# Nanobody replacements against a DUF3343 protein

A cysteine, set in a loop between a glutamate and a glycine, marks this site on a DUF3343 domain-containing protein from a Cloacimonadota bacterium. Helices and strands complete the surface.

Target: MMSLLIFESIHYVMIAEEILKKGNIDYTLVSIPKALAPECGMALKVSCEVKDTITRILENEGIQPLKVFEH

Starting nanobody: QVQLQESGGGLVQAGGSLRLSCTTSGLTSSIRAISWFRQAPGEEREFVGAILVARGTTDYADSVKGRFTISRDNAKNTFYLQMNSLKTEDTAVYYCAALTTSRGGSGKGYTYWGQGTQVTVSS

In silico complex, binder last:
Amino acid sequence: MMSLLIFESIHYVMIAEEILKKGNIDYTLVSIPKALAPECGMALKVSCEVKDTITRILENEGIQPLKVFEH
Amino acid sequence: QVQLQESGGGLVQAGGSLRLSCTTSGLTSSIRAISWFRQAPGEEREFVGAILVARGTTDYADSVKGRFTISRDNAKNTFYLQMNSLKTEDTAVYYCAALTTSRGGSGKGYTYWGQGTQVTVSS
């Protein structure tokens, strides 16, 4: 079960990716349809098991996902 | 892998314009976004703007909105940063960066960096 973390811009996707890399958190960068994210065509895919932990790490760095979808 | 080479930097008077180029080579089909960053002496690297390759959507830092524009040569692997109304605080080394994934559009993201090009804005 995977979660998609959607951000408002590619800049935030890049920041989030670097934070996840530094934390050795497993993720996948994926392309997504406009219907899911009209502002940005890229998202971070993570396991649902770590989604809440990842969201908290990102929020502590001042980054909030725009949307989160379960997959 | 992907290689990036910036060009077009130089000395320009405040209020002037300059266009930077970012020429990409290698596995360019893996590039999902091209972004520009800059770094002034004694400062951390700062985001300037980015373009999503597939959609053509652009995003800019507040400090450059309305003055800088990112574009792409449709037939080529060259991206541009058009810088207008330059200010002395725009003085920096400018880097282009490519965010890549595997050809399937998913996977670990890798960012490849150019060597940078110096932009100096004189008053």

All structures and binding outcomes here are computer predictions, not measurements. Numbering is sequential along each chain, not by antibody convention. Each candidate is compared with the current lead, initially the starting nanobody.

## 1. What does Gly107Val do in CDR3?

Prediction: Binding is reduced. The binder's Gly107 forms a backbone-to-backbone hydrogen bond with target Leu29, whereas the valine candidate has no reliable pose. A branched side chain may obstruct this close approach.

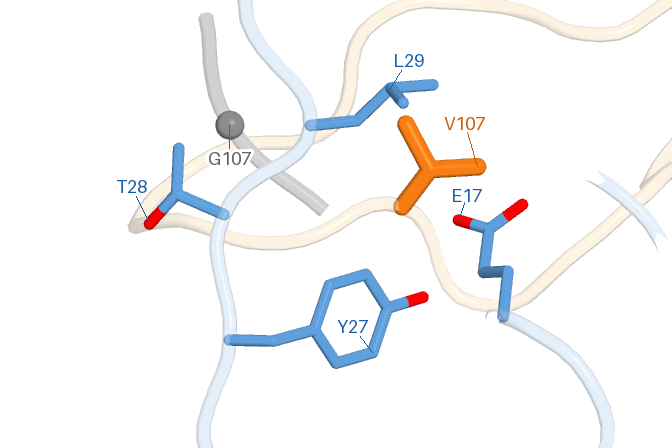
Gly107Val overlaid on the lead's pose near target Leu29, with the old side chain gray, the new orange and target residues blue. Throughout, dashed lines are the polar contacts of just the one model drawn; only those that persist from model to model count as bonds in the text.

## 2. How does Leu99Ile fare in CDR3?

Prediction: The replacement is damaging. Binder Leu99 rests against target Leu29, and with isoleucine the docking becomes uncertain. Both are hydrophobic, so branching shape probably matters.

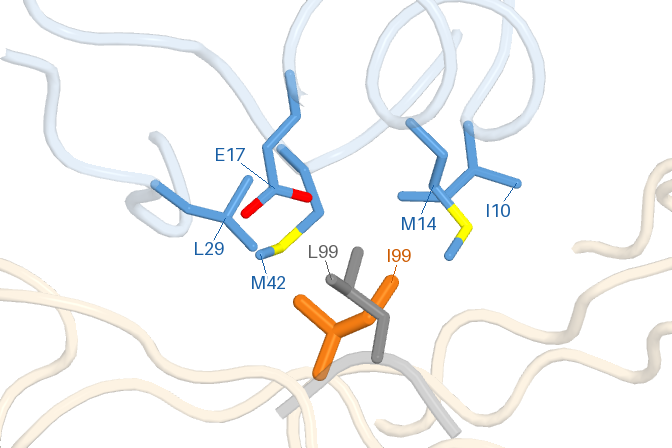
Leu99Ile beside target Met14, Leu29 and Met42.

## 3. What follows from Arg55Tyr in CDR2?

Prediction: Binding is reduced. The binder's arginine hydrogen-bonds to the backbone of target Ile32, Ala37 and Pro38 and lies against Lys34 and Gly41. Tyrosine yields no dependable pose, plausibly because one hydroxyl cannot replace arginine's spread of donors.

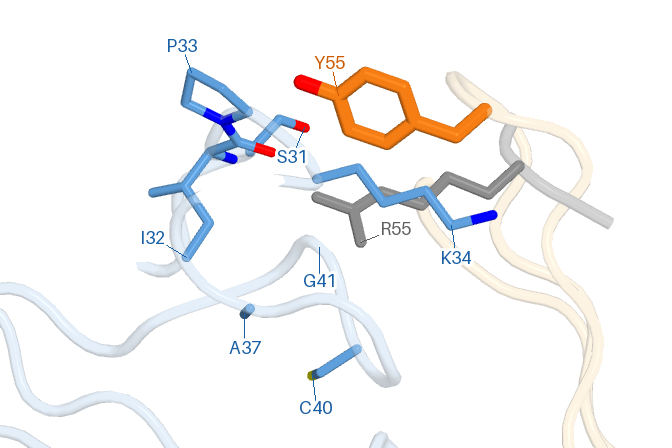
Arg55Tyr among target Ile32, Lys34 and Ala37.

## 4. What is the effect of Lys108Trp in CDR3?

Prediction: It is damaging. Binder Lys108 makes a salt bridge with target Asp26, contacts Tyr27 and hydrogen-bonds to its backbone. Tryptophan removes the positive charge, which may explain why the complex becomes uncertain.

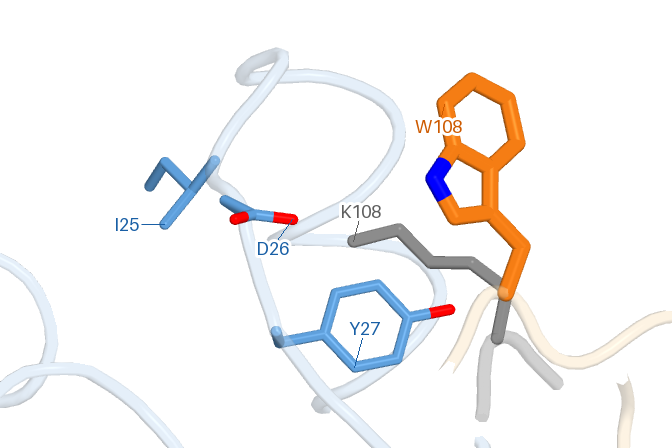
Lys108Trp overlaid on the lead's pose near target Asp26 and Tyr27.

## 5. How does Arg55Leu compare?

Prediction: Binding is reduced. Leucine's side chain cannot make arginine's hydrogen bonds to the target loop, and no convincing pose emerges. Hydrophobic bulk seems a poor substitute.

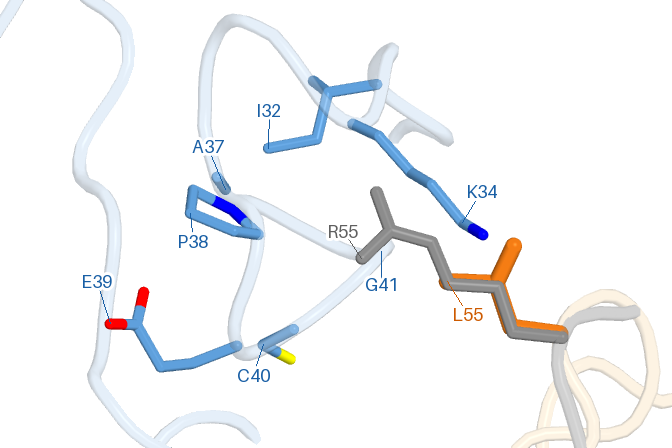
Arg55Leu overlaid on the lead's pose near target Ile32, Ala37 and Pro38.

## 6. What do Arg32Met in CDR1 and Gly105Trp in CDR3 do together?

Prediction: The pair is damaging. Binder Arg32 leans on target Met42, while Gly105 grazes Leu29, Val30 and Ser31. The candidate cannot be placed reliably; lost charge, added bulk or both could be responsible.

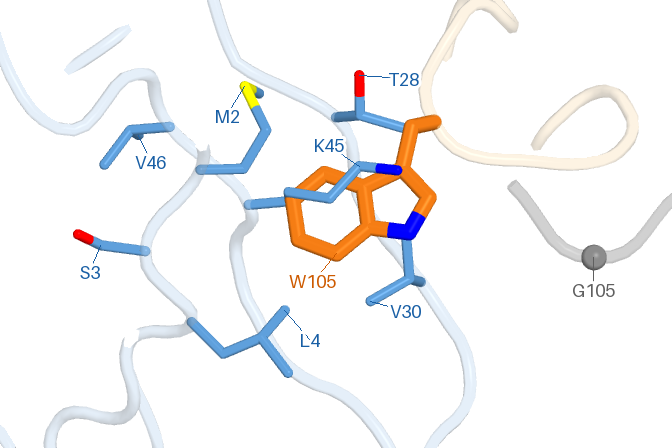
Gly105Trp overlaid on the lead's pose near target Thr28 and Val30.

## 7. What happens with Tyr110Glu in CDR3?

Prediction: Binding is reduced. Binder Tyr110 only brushes target Glu17 and Lys21, yet glutamate leaves the pose uncertain. Such light contacts do little to explain the loss.

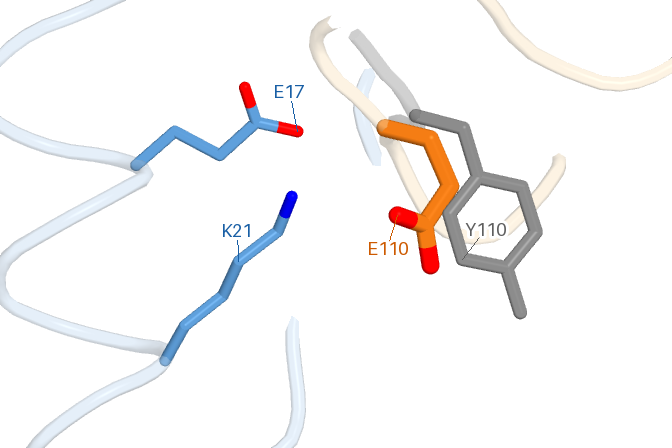
Tyr110Glu beside target Glu17 and Lys21.

## 8. And with Tyr110Lys?

Prediction: This replacement is damaging too, with no dependable pose. Since both charges fare badly near target Glu17 and Lys21, the tyrosine ring itself may matter, perhaps by supporting CDR3.

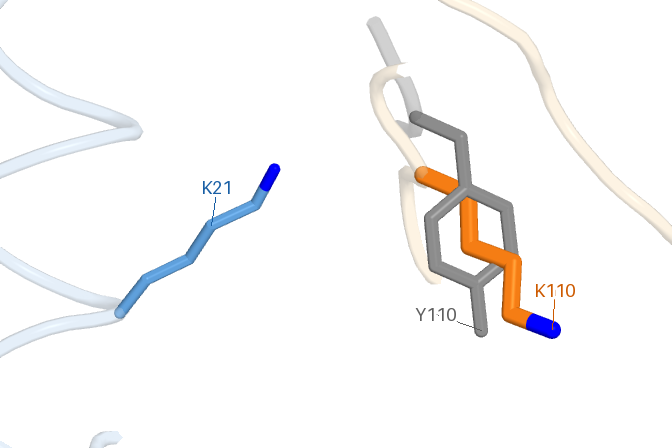
Tyr110Lys beside target Lys21.

## 9. How does Ser106Lys fare in CDR3?

Prediction: Binding is reduced. Binder Ser106 sits against target Val30, and lysine leaves the docking unresolved. A long, charged side chain may fit poorly beside this hydrophobic strand residue.

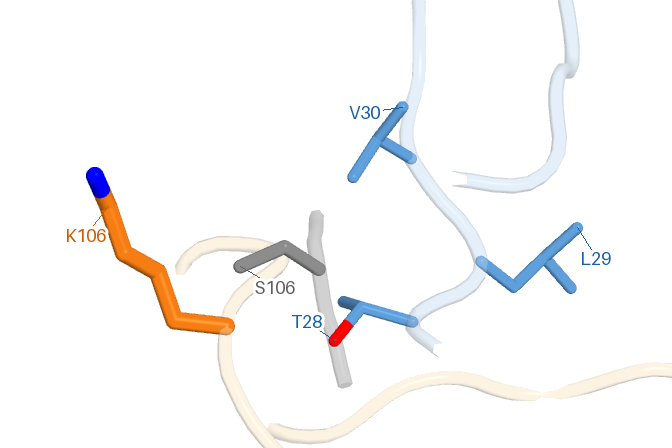
Ser106Lys overlaid on the lead's pose near target Val30.

## 10. What does Gly107Pro do?

Prediction: It is damaging. The backbone pairing with target Leu29 gives way to an uncertain pose. Proline, like valine, adds bulk and restricts the backbone, suggesting a need for glycine's smallness or flexibility.

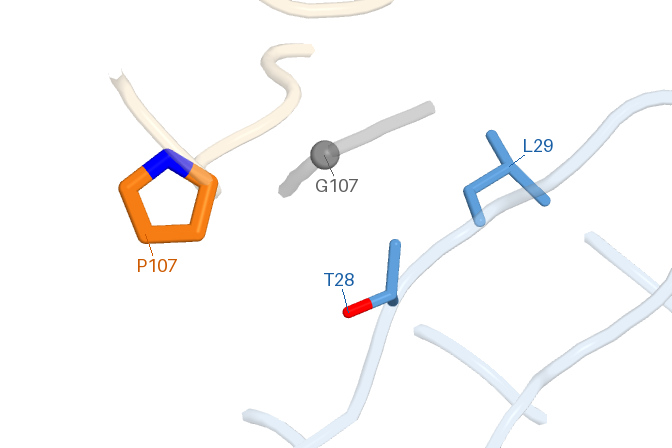
Gly107Pro overlaid on the lead's pose near target Thr28 and Leu29.

## 11. How do Ser106Lys and Tyr110Lys behave together?

Prediction: Binding is reduced, as with each alone. The binder residues next to target Val30 and to Glu17 and Lys21 both turn positive, and no reliable complex results. Neither lysine rescues the other.

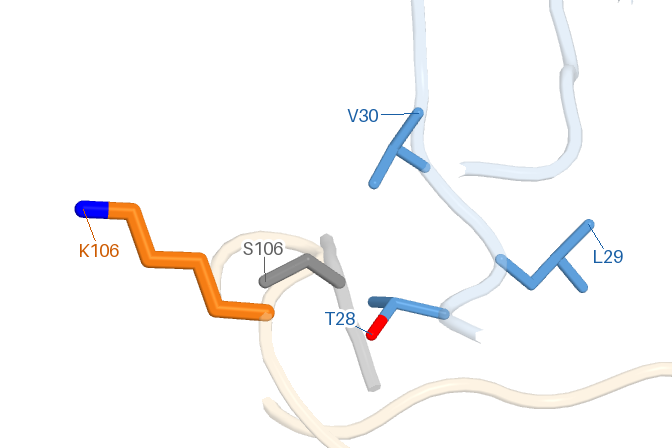
Ser106Lys overlaid on the lead's pose near target Leu29 and Val30.

## 12. What comes of Gly107Ile with Gly109Lys in CDR3?

Prediction: The combination is damaging. Binder Gly107 pairs with target Leu29, and Gly109's backbone hydrogen-bonds to Glu17 and Lys21. Side chains here may crowd the interface, as the pose becomes uncertain, but neither replacement is tested alone.

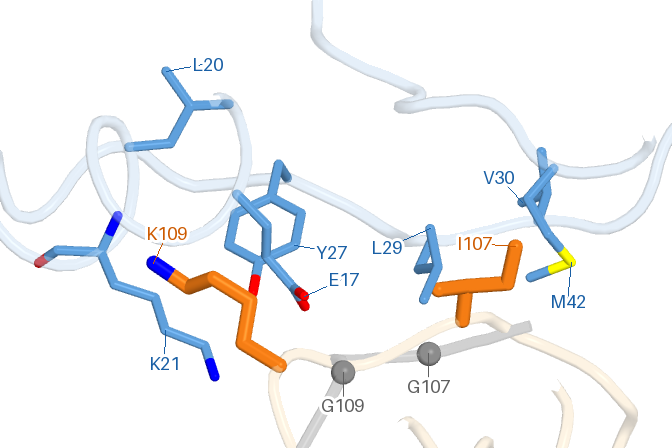
Gly107Ile and Gly109Lys overlaid on the lead's pose near target Glu17, Lys21 and Leu29.

## 13. What is the effect of Ser106Pro?

Prediction: Binding is improved, and this candidate becomes the current lead. Serine's contact with target Val30 gives way to proline's light touch on Thr28, Leu29 and Val30. In CDR2, binder Ala50 now meets target Ile10, and Leu52 takes over the Gly41 contact from Arg55. Unlike lysine, compact proline may hold CDR3 in a suitable shape.

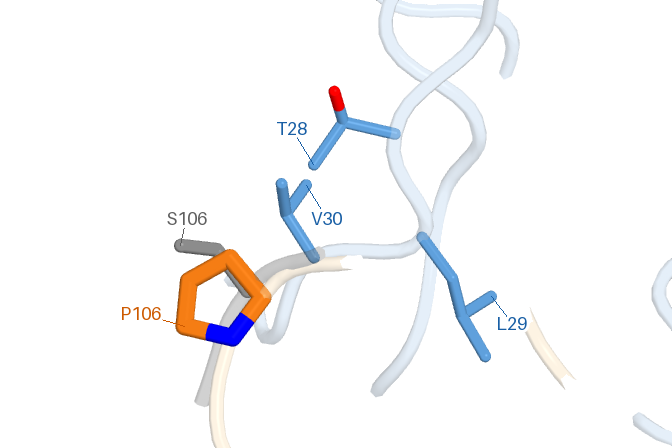
Ser106Pro beside target Thr28, Leu29 and Val30.

## 14. How does Ala50Phe fare in CDR2?

Prediction: It is strongly damaging. Binder Ala50 fits against target Ile10, while phenylalanine gives no trustworthy pose. There is probably too little room for a ring.

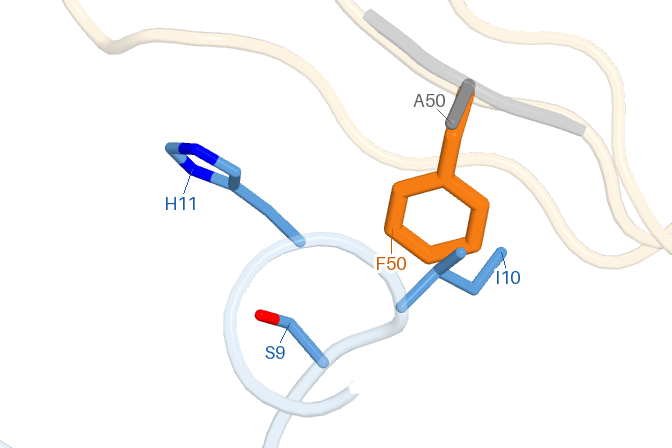
Ala50Phe overlaid on the lead's pose near target Ile10 and His11.

## 15. What follows from Ser29Asp in CDR1?

Prediction: Binding is greatly reduced. Neither side chain touches the target consistently, although binder Leu52 loses its contact with target Gly41. The contacts do not account for so large a drop.

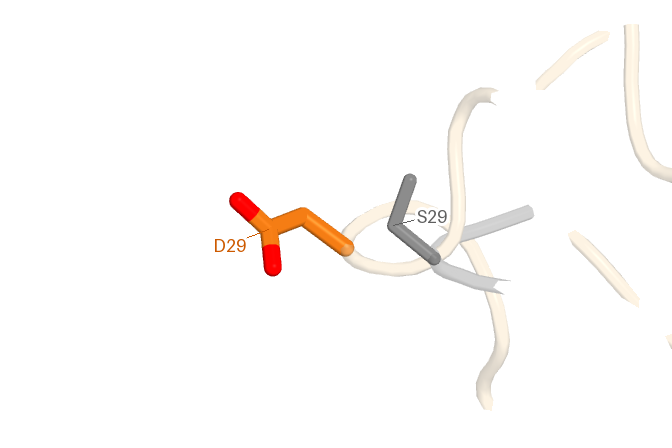
Ser29Asp, with no target residue close enough to draw.

## 16. What does Arg55Lys do?

Prediction: The replacement is strongly damaging. Lysine keeps the charge, but arginine's bonds to the backbone of target Ile32, Ala37 and Pro38 give way to uncertain docking. Together with tyrosine and leucine, this suggests that the loop needs arginine's reach and flat guanidinium group.

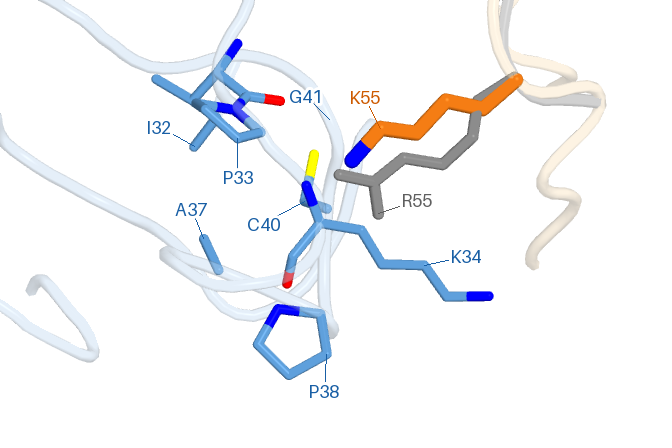
Arg55Lys overlaid on the lead's pose near target Ile32, Ala37 and Pro38.

## 17. How do Ser35Ala in CDR1 and Leu52Asn in CDR2 fare together?

Prediction: The pair is advantageous and joins Pro106 in the current lead. Binder Ala35 only skims target Met14, which serine pressed against. Asn52 trades leucine's contacts with target Ile10, Gly41 and Met42 for a hydrogen bond to the Cys40 backbone.

Binder Arg55 adds a bond to target Pro33's backbone and regains Gly41, and Phe37 reaches His11, while binder Arg32 loses a hydrogen bond to target Ser31. A polar partner may suit this loop, but neither replacement can be credited separately.

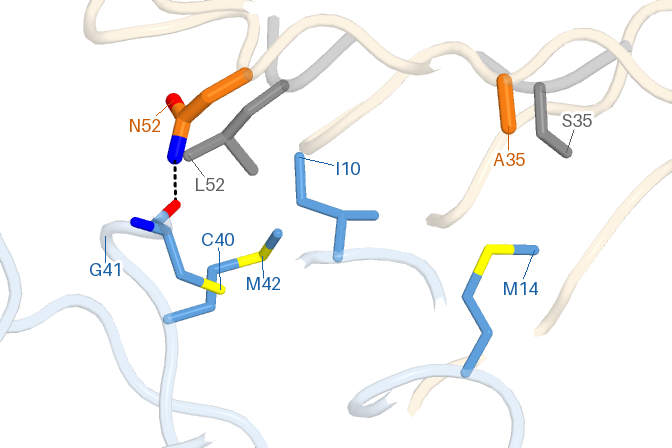
Leu52Asn and Ser35Ala near target Met14 and Cys40.

## 18. What happens with Ser102Arg in CDR3?

Prediction: Binding is improved, making this candidate the current lead. Neither serine nor arginine contacts the target steadily, so the interface offers no direct explanation.

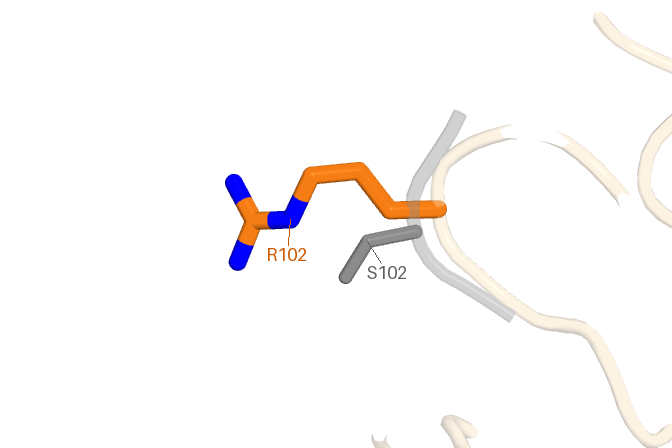
Ser102Arg, with no target residue close enough to draw.

## What this target wants

The best design carries Ser35Ala, Leu52Asn, Ser102Arg and Ser106Pro. Its predicted binding is far better than the start's, with moderate confidence in the interface.

Final nanobody: QVQLQESGGGLVQAGGSLRLSCTTSGLTSSIRAIAWFRQAPGEEREFVGAINVARGTTDYADSVKGRFTISRDNAKNTFYLQMNSLKTEDTAVYYCAALTTRRGGPGKGYTYWGQGTQVTVSS

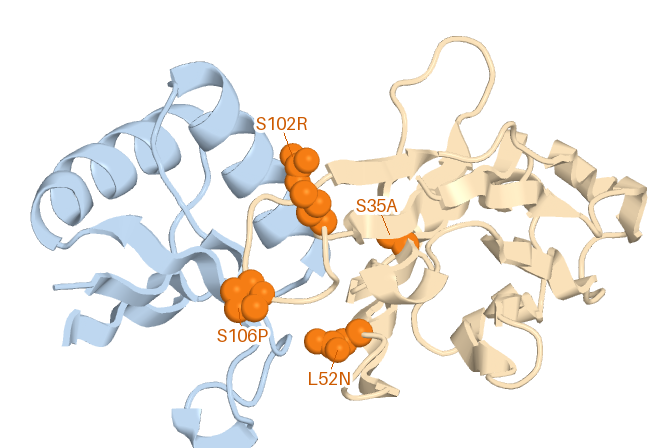
The final complex, with the target pale blue, the binder pale orange and replaced side chains as orange spheres.

The predictions favor hydrogen-bonding partners for the target's loop backbone: binder Arg55 for Ile32, Pro33, Ala37 and Pro38, and Asn52, tested only alongside Ala35, for Cys40. Along the target's strand and nearby helix, they favor Gly107 against Leu29, positive Lys108 at Asp26, and Gly109's backbone bonding to Glu17, Lys21 and Tyr27. Pro106, Tyr110 and Arg102 appear to help indirectly.

Hydrophobic contacts seem to depend on fit. Binder Ala33 and Ala50 meet target Ile10, framework Phe37 and Phe47 cover His11, and Phe37 also meets Met14. Leu99 and Thr101 contact target Leu29, and Arg32 rests on Met42.

In the binder, the predictions argue against bulk at positions 50 and 107, lysine at 106, charge at 110 and aspartate at 29. Even conservative replacements of Arg55 and Leu99 are predicted to be damaging.